# Designing an antibody Fv against NAD kinase

The target is NAD kinase (nadK) from Syntrophomonas wolfei subsp. wolfei: MKIILVNNRFKENTEKKAQEIAGQLSALNVEVIIDNGLDEPYAGTVDFIMVLGGDGTMLRAARRYGQRAIPVLGVNMGTVGFLSNIEINELAEYLPLILREEYSLEARMMLEVAVFQQQSLLTRVFCLNELLLRSNSPRMLSFALEISGQKLEPYRGDGLIVSTTTGSTAYSLSAGGPIADPQLDAFIVTPVASHIINKRPLVVSPEREISLHLLEEREAIIGIDGQIKMDFGAENRVLIKRAPHPLLMVNLKAKPFFTSIDRSLQRQ

The starting antibody Fv pairs heavy-chain (HC) and light-chain (LC) variable domains: VH: QVQLVESGGGVVQPGRSLRLSCTASGFTFSQYGVHWVRQAPGKGLEWVAAISYEGSNKYYAESVKGRFTISRDNSKNILFLQMDSLRLEDTAVYYCAKDHLWFGRSSYGMDVWGQGTLVTFSS VL: DIQMTQSPSSVSASVGDRVTITCRASQGISSWLAWYQQKPGKAPKLLIYAARSLQSGVPSRFSGSGSGSDFTLTISSLQPEDFATYYCQQANSYPLTFGGGTKVEHK

Folding the sequences together gives this model.
Amino acid sequence: MKIILVNNRFKENTEKKAQEIAGQLSALNVEVIIDNGLDEPYAGTVDFIMVLGGDGTMLRAARRYGQRAIPVLGVNMGTVGFLSNIEINELAEYLPLILREEYSLEARMMLEVAVFQQQSLLTRVFCLNELLLRSNSPRMLSFALEISGQKLEPYRGDGLIVSTTTGSTAYSLSAGGPIADPQLDAFIVTPVASHIINKRPLVVSPEREISLHLLEEREAIIGIDGQIKMDFGAENRVLIKRAPHPLLMVNLKAKPFFTSIDRSLQRQ
Amino acid sequence: QVQLVESGGGVVQPGRSLRLSCTASGFTFSQYGVHWVRQAPGKGLEWVAAISYEGSNKYYAESVKGRFTISRDNSKNILFLQMDSLRLEDTAVYYCAKDHLWFGRSSYGMDVWGQGTLVTFSS
Amino acid sequence: DIQMTQSPSSVSASVGDRVTITCRASQGISSWLAWYQQKPGKAPKLLIYAARSLQSGVPSRFSGSGSGSDFTLTISSLQPEDFATYYCQQANSYPLTFGGGTKVEHK
């Protein structure tokens, strides 16, 4: 059995703990690949991914590995988030179930984001929470949103968020979007500081294609999961679709989403 | 640099057929919707037809529906207008025009135009 | 079909004048309106799209305003090269439709 162990190099306690867990797994004849974010994603075949840390570490793991249909377990190391399933001090209890593959999987929709410069594909990335388009200056953006070729009235404001249902508790929520059940597949389109009163958040079928482009020359940024940033200008366009594969999240311990909402949000 | 050049206009008899061509250069033709727009002598602009960048969606003005067919060959960078059952009311300069937005299924305006090709009739 | 009504049909003006042309749609078209300039014997030239967005290379004396069904093209200080016919065009839905045109002539 081969496992990727994902941690955040910049969190001292996660690096030390990752080495301890790797040693425990090796003693059980489990081959361990440590991904601390410094190297390219491991390209070889693996059976399981274990994420040590908070939601941010899970987002990186999802971007790196989420399209490979590998089970991903979130292991909390302190601060309760939305994407961890078990606590670090419970790992020894659940290890036998992991090794016997005695767990369920919860599918979480991901976004496929293609960014163009004029005629050329500049990059294609996958994300778990959201794409953000925002102004990179004091001036408002004027931009067009298309949903499956249908133009909406132009947006004016600081930007726009296109999130998954998993991302509904992230930046989208702060911008006034709804909390969504992460078991649903949908896009949530949330304006950021819109100057147009009638621009409400939209919930959109995952079968739709979403595109964004500026209507005036302005300095803007595309943000992905709050962790990747790209310049965005009048020569660029973004296309957003449901990713080909969902993130397969491991469920070992019941974690009721609705009864935990207030605790999880208050810790943000 | 970015250029559209129409051809195939001429003198024709009513009820006959004519095929117009528009050759594109200086941009990636296959990424843009394209249009035919006509202008009768001394008259205003009349939109005639449009075709999506991949060629799957075609739209027509009511005045030409059923008689005109728009098509494109993205491998040769050519837009076509097949005009059947021509009428005297079809007398015009015919322009091809490129839509502003790449990969769009809807129009944002026509930012590049050809110089037009004249279609007229002999009795 | 969405009908586009332009007014006036013509304007006599002098260099330096402020010129205002209006366009009304028969139903709401949001902000999806384009303005074109056409000189005799020439193809139209896109000036403005999305009601107020200035096309690259178009002088800043041209501006567009409006939304819904009522739109305005303004030339703040007419120049000799601005004597031309101007067309509005809705880009909200197919079939696309043009206004009847406004000819701006030397007084």
């Amino acid at each position: 059995m081969k496992i990727i162990l994902v941690n955040n190099r910049f969190k001292e306690n996660t690096e030390k703990k990752a080495q301890e867990i790797a040693g425990q797994l090796s003693a059980l004849n489990v081959e361990v690949i440590i991904d601390n974010g410094l190297d390219e994603p491991y390209a070889g075949t693996v059976d399981f991914i274990m994420v040590l840390g908070g939601d941010g570490t899970m987002l990186r793991a999802a971007r790196r590995y989420g399209q490979r249909a590998i089970p991903v377990l979130g292991v909390n190391m302190g601060t309760v988030g939305f994407l961890s399933n078990i606590e670090i001090n419970e790992l020894a209890e659940y290890l036998p179930l992991i090794l016997r593959e005695e767990y369920s999987l919860e599918a979480r929709m991901m976004l496929e984001v293609a960014v163009f410069q004029q005629q050329s594909l500049l990059t294609r990335v996958f994300c778990l929470n959201e794409l953000l388009l925002r102004s990179n200056s004091p001036r408002m953006l004027s931009f067009a949103l298309e949903i499956s070729g249908q133009k909406l009235e132009p947006y004016r404001g600081d930007g726009l968020i296109v999130s998954t249902t998993t991302g509904s508790t992230a930046y989208s929520l702060s911008a006034g979007g709804p909390i969504a059940d992460p078991q649903l597949d949908a896009f949530i389109v949330t304006p950021v500081a819109s100057h147009i009163i009638n621009k409400r958040p939209l919930v959109v079928s995952p079968e739709r294609e979403i595109s964004l482009h500026l209507l005036e020359e302005r300095e803007a940024i595309i943000g992905i999961d709050g962790q990747i940033k790209m310049d965005f200008g009048a020569e660029n366009r973004v296309l957003i679709k449901r990713a080909p594969h969902p993130l397969l999240m491991v469920n070992l311990k019941a974690k009721p989403f609705f009864t935990s909402i207030d605790r999880s949000l208050q810790r943000q | 640099q970015v250029q559209l050049v129409e051809s195939g206009g001429g003198v024709v008899q009513p009820g006959r057929s004519l095929r117009l061509s528009c050759t594109a250069s200086g941009f990636t033709f296959s990424q843009y919707g394209v249009h035919w727009v006509r202008q009768a002598p001394g008259k205003g602009l009349e939109w005639v037809a449009a075709i999506s960048y991949e060629g799957s969606n075609k739209y027509y003005a009511e005045s030409v529906k059923g008689r005109f067919t728009i098509s494109r060959d993205n491998s040769k960078n050519i837009l076509f207008l097949q005009m059947d059952s021509l009428r005297l009311e079809d007398t015009a300069v015919y322009y091809c025009a490129k839509d502003h937005l790449w990969f769009g299924r809807s129009s944002y305006g026509m930012d590049v135009w050809g110089q037009g090709t004249l279609v007229t009739f002999s009795s | 079909d969405i009908q586009m009504t332009q007014s006036p049909s013509s304007v006599s003006a002098s260099v330096g004048d402020r010129v205002t042309i209006t366009c009304r749609a028969s139903q709401g078209i949001s902000s999806w309106l384009a303005w074109y300039q056409q000189k005799p014997g020439k193809a139209p030239k896109l000036l403005i799209y999305a009601a107020r967005s200035l096309q690259s290379g178009v002088p800043s004396r041209f501006s567009g305003s409006g939304s819904g069904s009522d739109f305005t093209l303004t030339i703040s200080s007419l120049q000799p090269e601005d004597f031309a016919t101007y067309y509005c065009q809705q880009a909200n839905s197919y079939p696309l439709t043009f206004g009847g045109g406004t000819k701006v002539e030397h007084k």

The site combines strands and loops of the target. The strands supply residues such as Phe116, Ala144, Glu146, Arg156, His213, Arg237 and Leu239, and the loops add Gln118, Gln119, Lys151, Pro154, Glu209 and Leu215, among others.

Binder residues are marked HC or LC, and unmarked residues belong to the target. Numbering runs sequentially along each chain and follows no antibody scheme. Every structure and every change in binding described here comes from computation, and none has been measured. Each variant is built on the best design so far, the incumbent, and compared with it.

1. What does HC Q31N + L101F do to the starting design? Predicted binding is about the same, and neither mutation is kept. The pair shortens an amide side chain in CDR-H1 and puts an aromatic ring into CDR-H3. Neither the starting design nor the variant can be placed reliably on the target, so there are no contacts to compare.

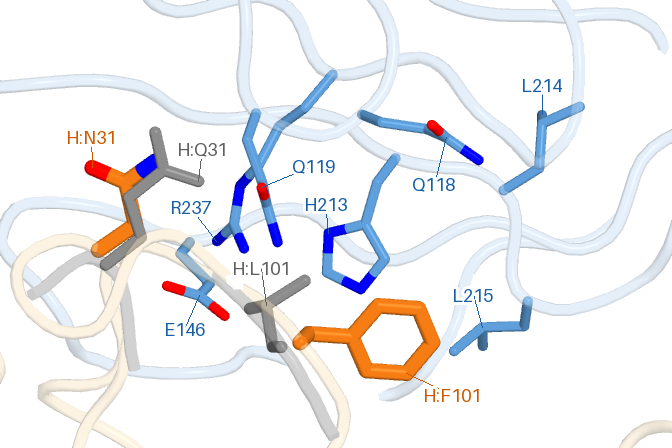
HC Q31N + L101F is shown with target residues including Gln119, His213 and Arg237, with old side chains in gray, new ones in orange and the target's in blue. Only one of the repeated predictions is pictured each time, with dashes for its possible hydrogen bonds; only those that persist from model to model count as bonds in the text.

2. How does HC W102V + LC A91D fare? It is predicted to bind just as poorly as the incumbent, which stays. A large CDR-H3 ring gives way to a small branched side chain and CDR-L3 gains a negative charge, but the Fv still has no dependable position on the target.

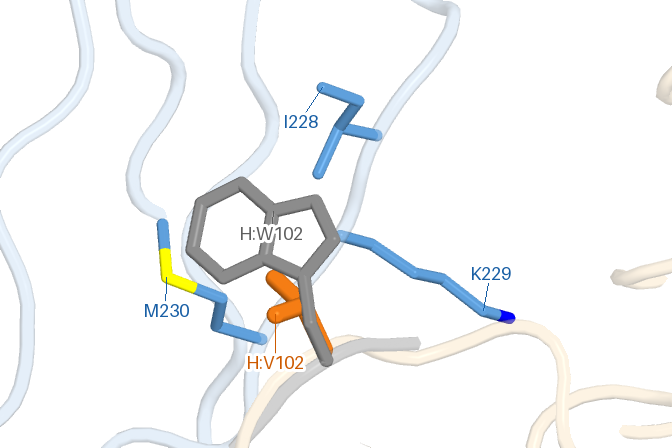
HC W102V is shown near target Ile228, Lys229 and Met230, with the old binder laid onto the new pose.

3. What follows from HC Q31H alone? Predicted binding remains equally poor, and the mutation is dropped. Exchanging an amide for an imidazole ring in CDR-H1 leaves the binding arrangement unresolved.

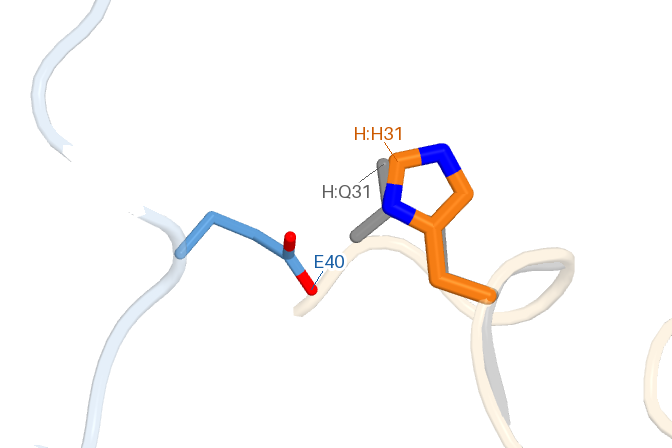
HC Q31H appears beside target Glu40, with the old binder superimposed on the new pose.

4. How does HC Q31N + R105W compare? The calculation finds it as poor as the starting design, which remains the incumbent. Tryptophan offers CDR-H3 a broad aromatic surface in place of a positive charge, yet no convincing complex emerges.

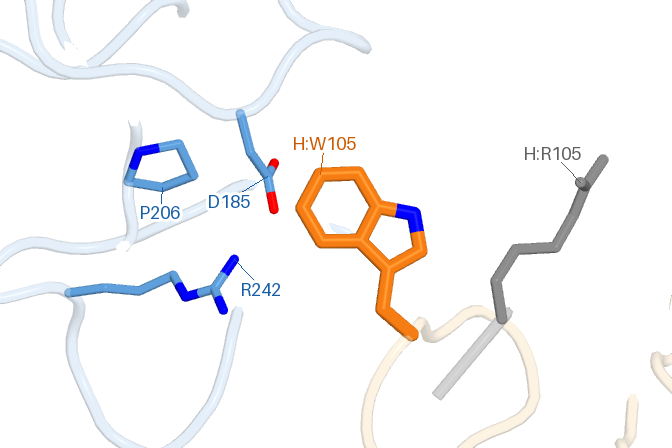
HC R105W is drawn with target Asp185, Pro206 and Arg242, with the old binder overlaid on the new pose.

5. What happens with HC W102Y + G104S? This variant is predicted to bind far better and becomes the incumbent. The Fv now has a defined place on the target. HC Tyr102 lies against Phe116, Gln118 and Arg237 and hydrogen-bonds to the backbones of the last two, while its own backbone also bonds to Arg237. HC Ser104 hydrogen-bonds to Glu146. Tyrosine plausibly suits this partly aromatic, partly polar patch, and serine may both serve the carboxylate and restrain a loop that glycine leaves flexible. Because the mutations arrive together, neither can take the credit alone.

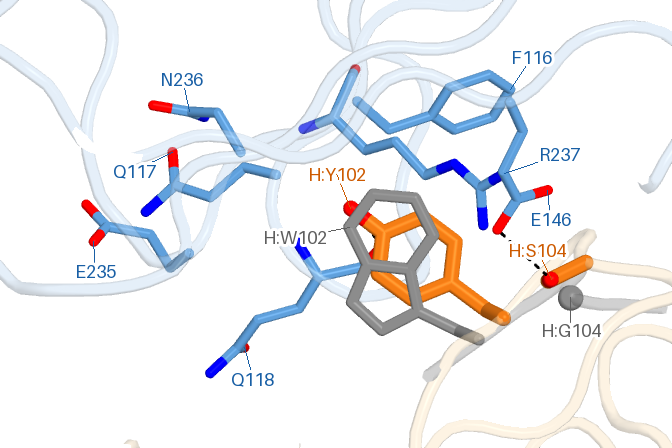
HC W102Y + G104S is shown among target residues including Phe116, Gln118, Glu146 and Arg237.

6. What is the effect of LC S53T? It is predicted to be tolerated, with binding about level, and is not carried forward. Serine and threonine both hydrogen-bond from CDR-L2 to the backbone of Leu215, so the extra methyl group seems to add little. Elsewhere, the backbones of HC Thr28 and HC Tyr102 lose their bonds to Gln119 and Arg237, respectively.

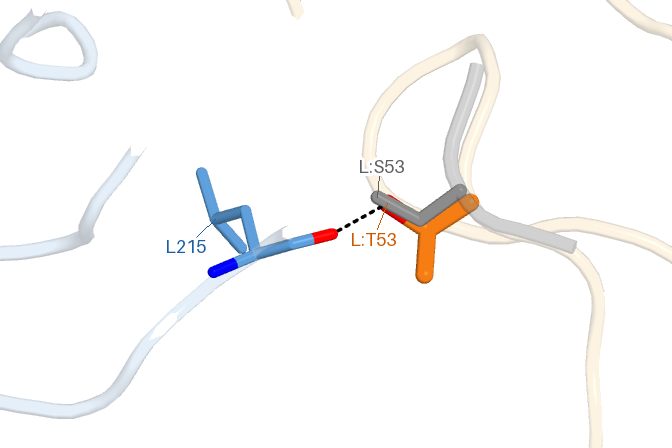
LC S53T is shown beside target Leu215.

7. How does the design respond to HC Y32F? Predicted binding is stronger, making this the new incumbent. The CDR-H1 ring rests against Gln119 with or without its hydroxyl, so the contacts do not explain the gain. One possibility is that phenylalanine gives similar packing without the cost of drawing a polar group out of water.

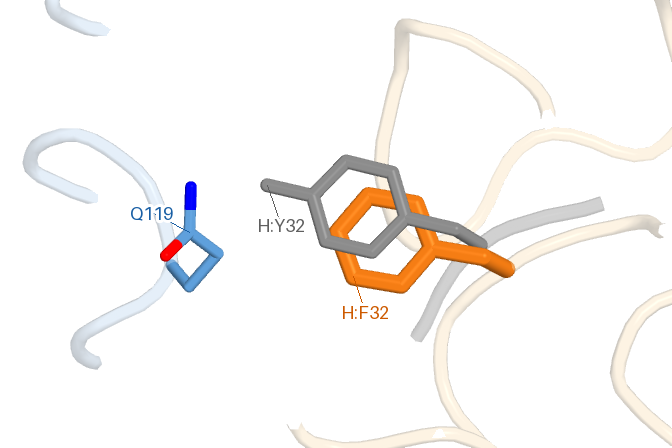
HC Y32F is shown next to target Gln119.

8. Where does HC Y53N + LC R52N lead? It is predicted to bind far more weakly and is discarded. In the incumbent, HC Tyr53 in CDR-H2 only grazes Glu209, while LC Arg52 in CDR-L2 forms a salt bridge with Glu216 and lies near the similarly charged Arg156. With two asparagines, the Fv can no longer be placed reliably. Losing the salt bridge may outweigh any relief from repulsion, or the tyrosine may support the neighboring loops, but this variant cannot separate the two.

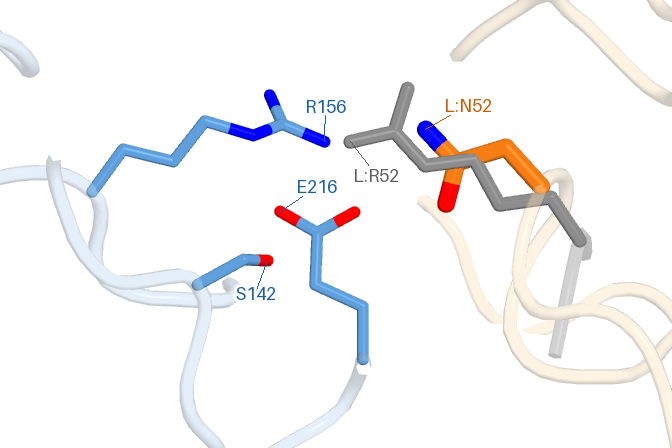
LC R52N is drawn with target Ser142, Arg156 and Glu216.

9. What does HC Q31N + V34M change? Predicted binding is essentially unchanged, so the incumbent stays. HC Asn31 hydrogen-bonds to Gln119, which HC Gln31 only brushes, and HC position 34, also in CDR-H1, has no lasting target contact as either residue. LC Ser30 gains packing with Glu153, and LC Trp32 packs against Leu152 and bonds to its backbone. Added contacts evidently need not improve a prediction.

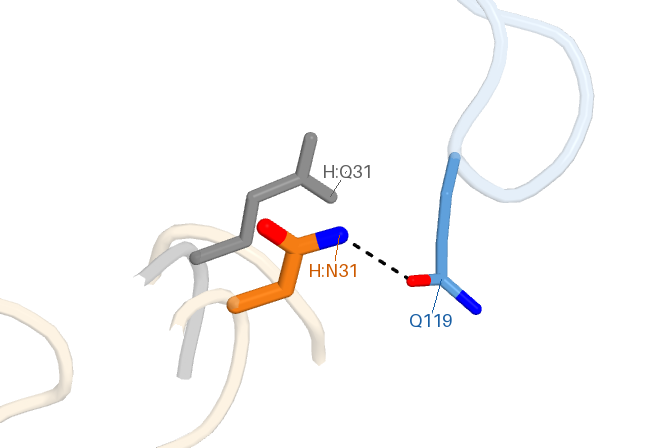
HC Q31N is shown beside target Gln119.

10. How does HC Q31N + F32Y + Y102W turn out? The calculation strongly disfavors it, and it is dropped. The Fv shifts on the target. HC Trp102 retains contacts with Gln118 and Gln119 and bonds through its backbone to Arg237, but loses the tyrosine's packing against Phe116 and Arg237. HC Tyr32 now hydrogen-bonds to Gln119, which HC Asn31 scarcely reaches. The bulkier indole may fit this patch poorly, although the variant also undoes the favorable HC Y32F mutation.

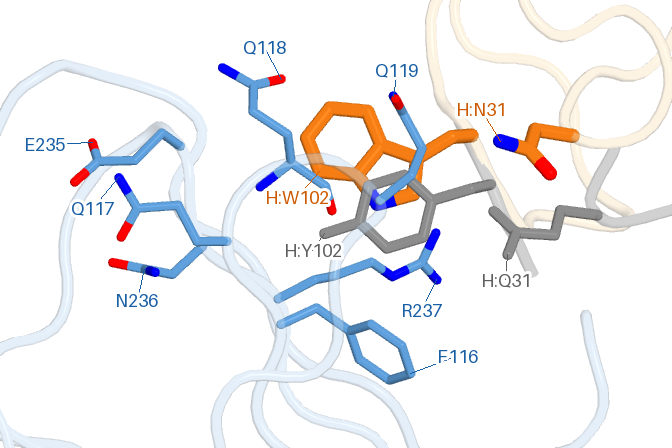
HC Q31N + Y102W is shown with target residues including Phe116, Gln118, Gln119 and Arg237.

11. What comes of HC V34M + L101I? The variant is predicted to bind more tightly, and both mutations enter the incumbent. HC Ile101 packs against His213 and Arg237, as the leucine does, and HC Met34 makes no persistent target contact. Nearby, HC Tyr102 gains a hydrogen bond to the backbone of Glu235, and HC Tyr108 gains packing with Ala144. Isoleucine branches closer to the backbone and may help shape CDR-H3. The level result with HC Met34 in variant 9 fits that reading, but neither mutation is tested alone.

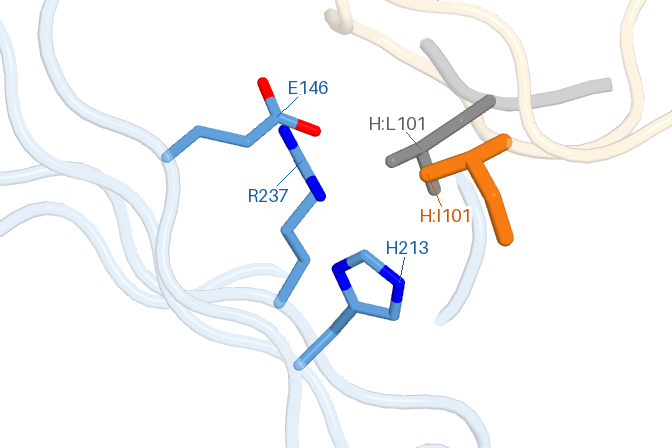
HC L101I is drawn with target Glu146, His213 and Arg237.

12. What about HC F27T + F32N? It is predicted to bind worse, and the incumbent stands. HC Asn32 makes only glancing contact with Gln119, where the phenylalanine packs, and HC position 27 stays marginal to the interface. Hydrogen bonds around Gln119 rearrange and HC Ile101 loses its packing with Arg237, although HC Ser106 and LC Arg52 gain contacts with Gly149 and Arg156, respectively. Removing both rings may cost direct packing as well as internal support for CDR-H1.

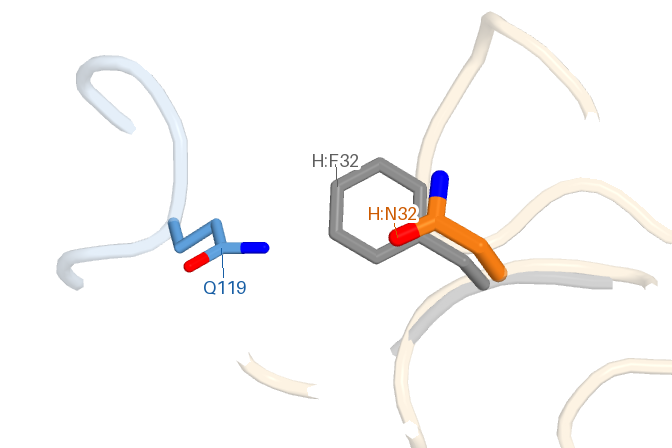
HC F32N is shown next to target Gln119.

13. How does HC Y108N affect the design? It is predicted to be severely damaging and is not kept. HC Tyr108 in CDR-H3 nestles against Ala144, Glu146, Lys151 and His213 and hydrogen-bonds to Glu146. Asparagine bonds to Lys151 and His213 instead and loses that packing. Other contacts come and go: HC Tyr53 gains a bond to Glu209, for example, while HC Ser106 loses its bond to Lys151. The likely lesson is that a small amide cannot replace a ring that fills this space.

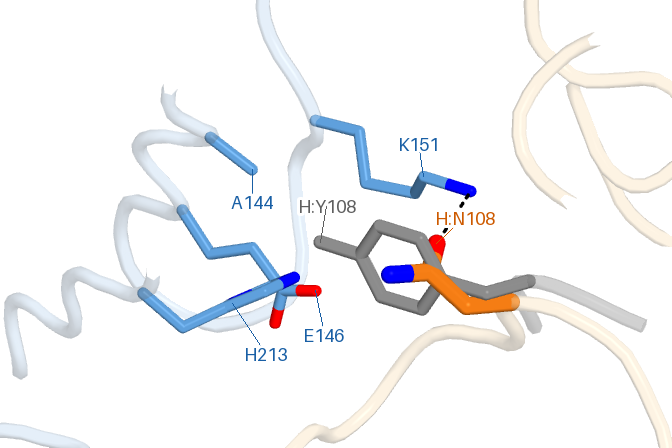
HC Y108N is shown among target Ala144, Glu146, Lys151 and His213.

14. What results from HC Q31N + LC S53T? It is predicted to bind about as well as the incumbent and does not replace it. HC Gln31 packs against Gln119 and bonds to its backbone, whereas the shorter HC Asn31 hydrogen-bonds to that residue without the packing. HC Thr28 loses its bonds to Gln119, and LC Thr53 preserves the bond to the backbone of Leu215. Both conservative exchanges appear tolerated, as in variants 6 and 9.

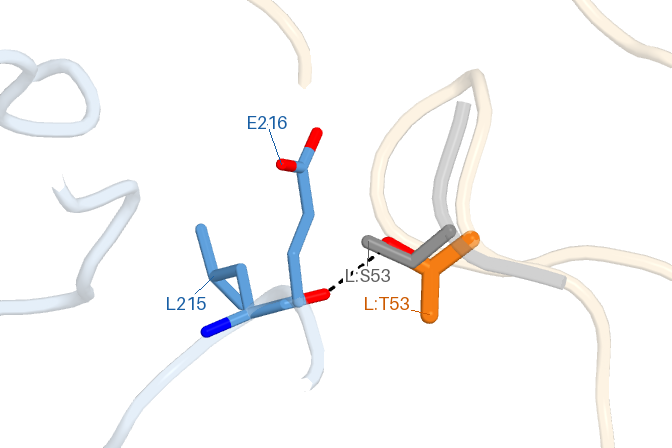
LC S53T is drawn with target Leu215 and Glu216.

The best design overall is variant 11, which carries HC Y32F + V34M + L101I + W102Y + G104S and an unchanged LC. It is predicted to bind far better than the starting design, with moderate confidence in the modelled interface.

Its sequence is: VH: QVQLVESGGGVVQPGRSLRLSCTASGFTFSQFGMHWVRQAPGKGLEWVAAISYEGSNKYYAESVKGRFTISRDNSKNILFLQMDSLRLEDTAVYYCAKDHIYFSRSSYGMDVWGQGTLVTFSS VL: DIQMTQSPSSVSASVGDRVTITCRASQGISSWLAWYQQKPGKAPKLLIYAARSLQSGVPSRFSGSGSGSDFTLTISSLQPEDFATYYCQQANSYPLTFGGGTKVEHK

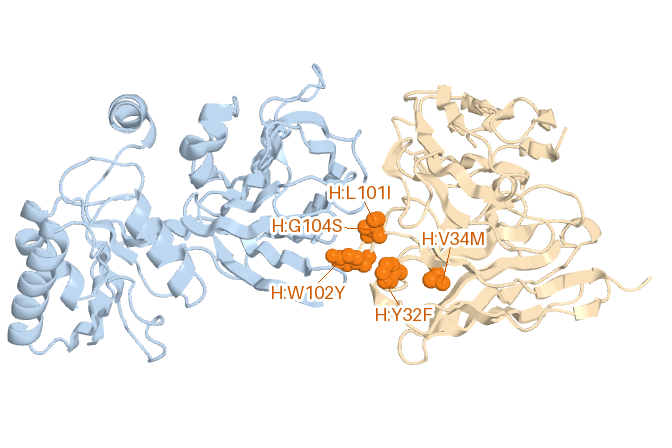
The whole final complex is shown with the target in pale blue, the binder in pale orange and the side chains that differ from the start as orange spheres.

What does this target want from a binder? The predictions favor an interface carried by CDR-H3, with tyrosines that both pack and hydrogen-bond: HC Tyr102 against Phe116, Gln118 and Arg237, and HC Tyr108 against Ala144, Glu146, Lys151 and His213. They also favor a branched hydrophobic residue at HC 101 and a small hydroxyl at HC 104 facing Glu146, though isoleucine and serine each arrive with another mutation. In the model, HC Phe103 covers Phe116 and Leu239, and HC Arg105 forms a salt bridge with Glu209.

Around this core, the predictions favor phenylalanine at HC 32 against Gln119, and the model places LC Trp32 against Lys151, Pro154 and Leu215. Either amide is tolerated at HC 31, as is serine or threonine at LC 53. The clearest thing to avoid is trading the HC Tyr108 ring for a small amide. Also disfavored, though only tested in combinations, are restoring tryptophan at HC 102, stripping the rings from HC 27 and HC 32, and replacing HC Tyr53 and LC Arg52 with asparagines.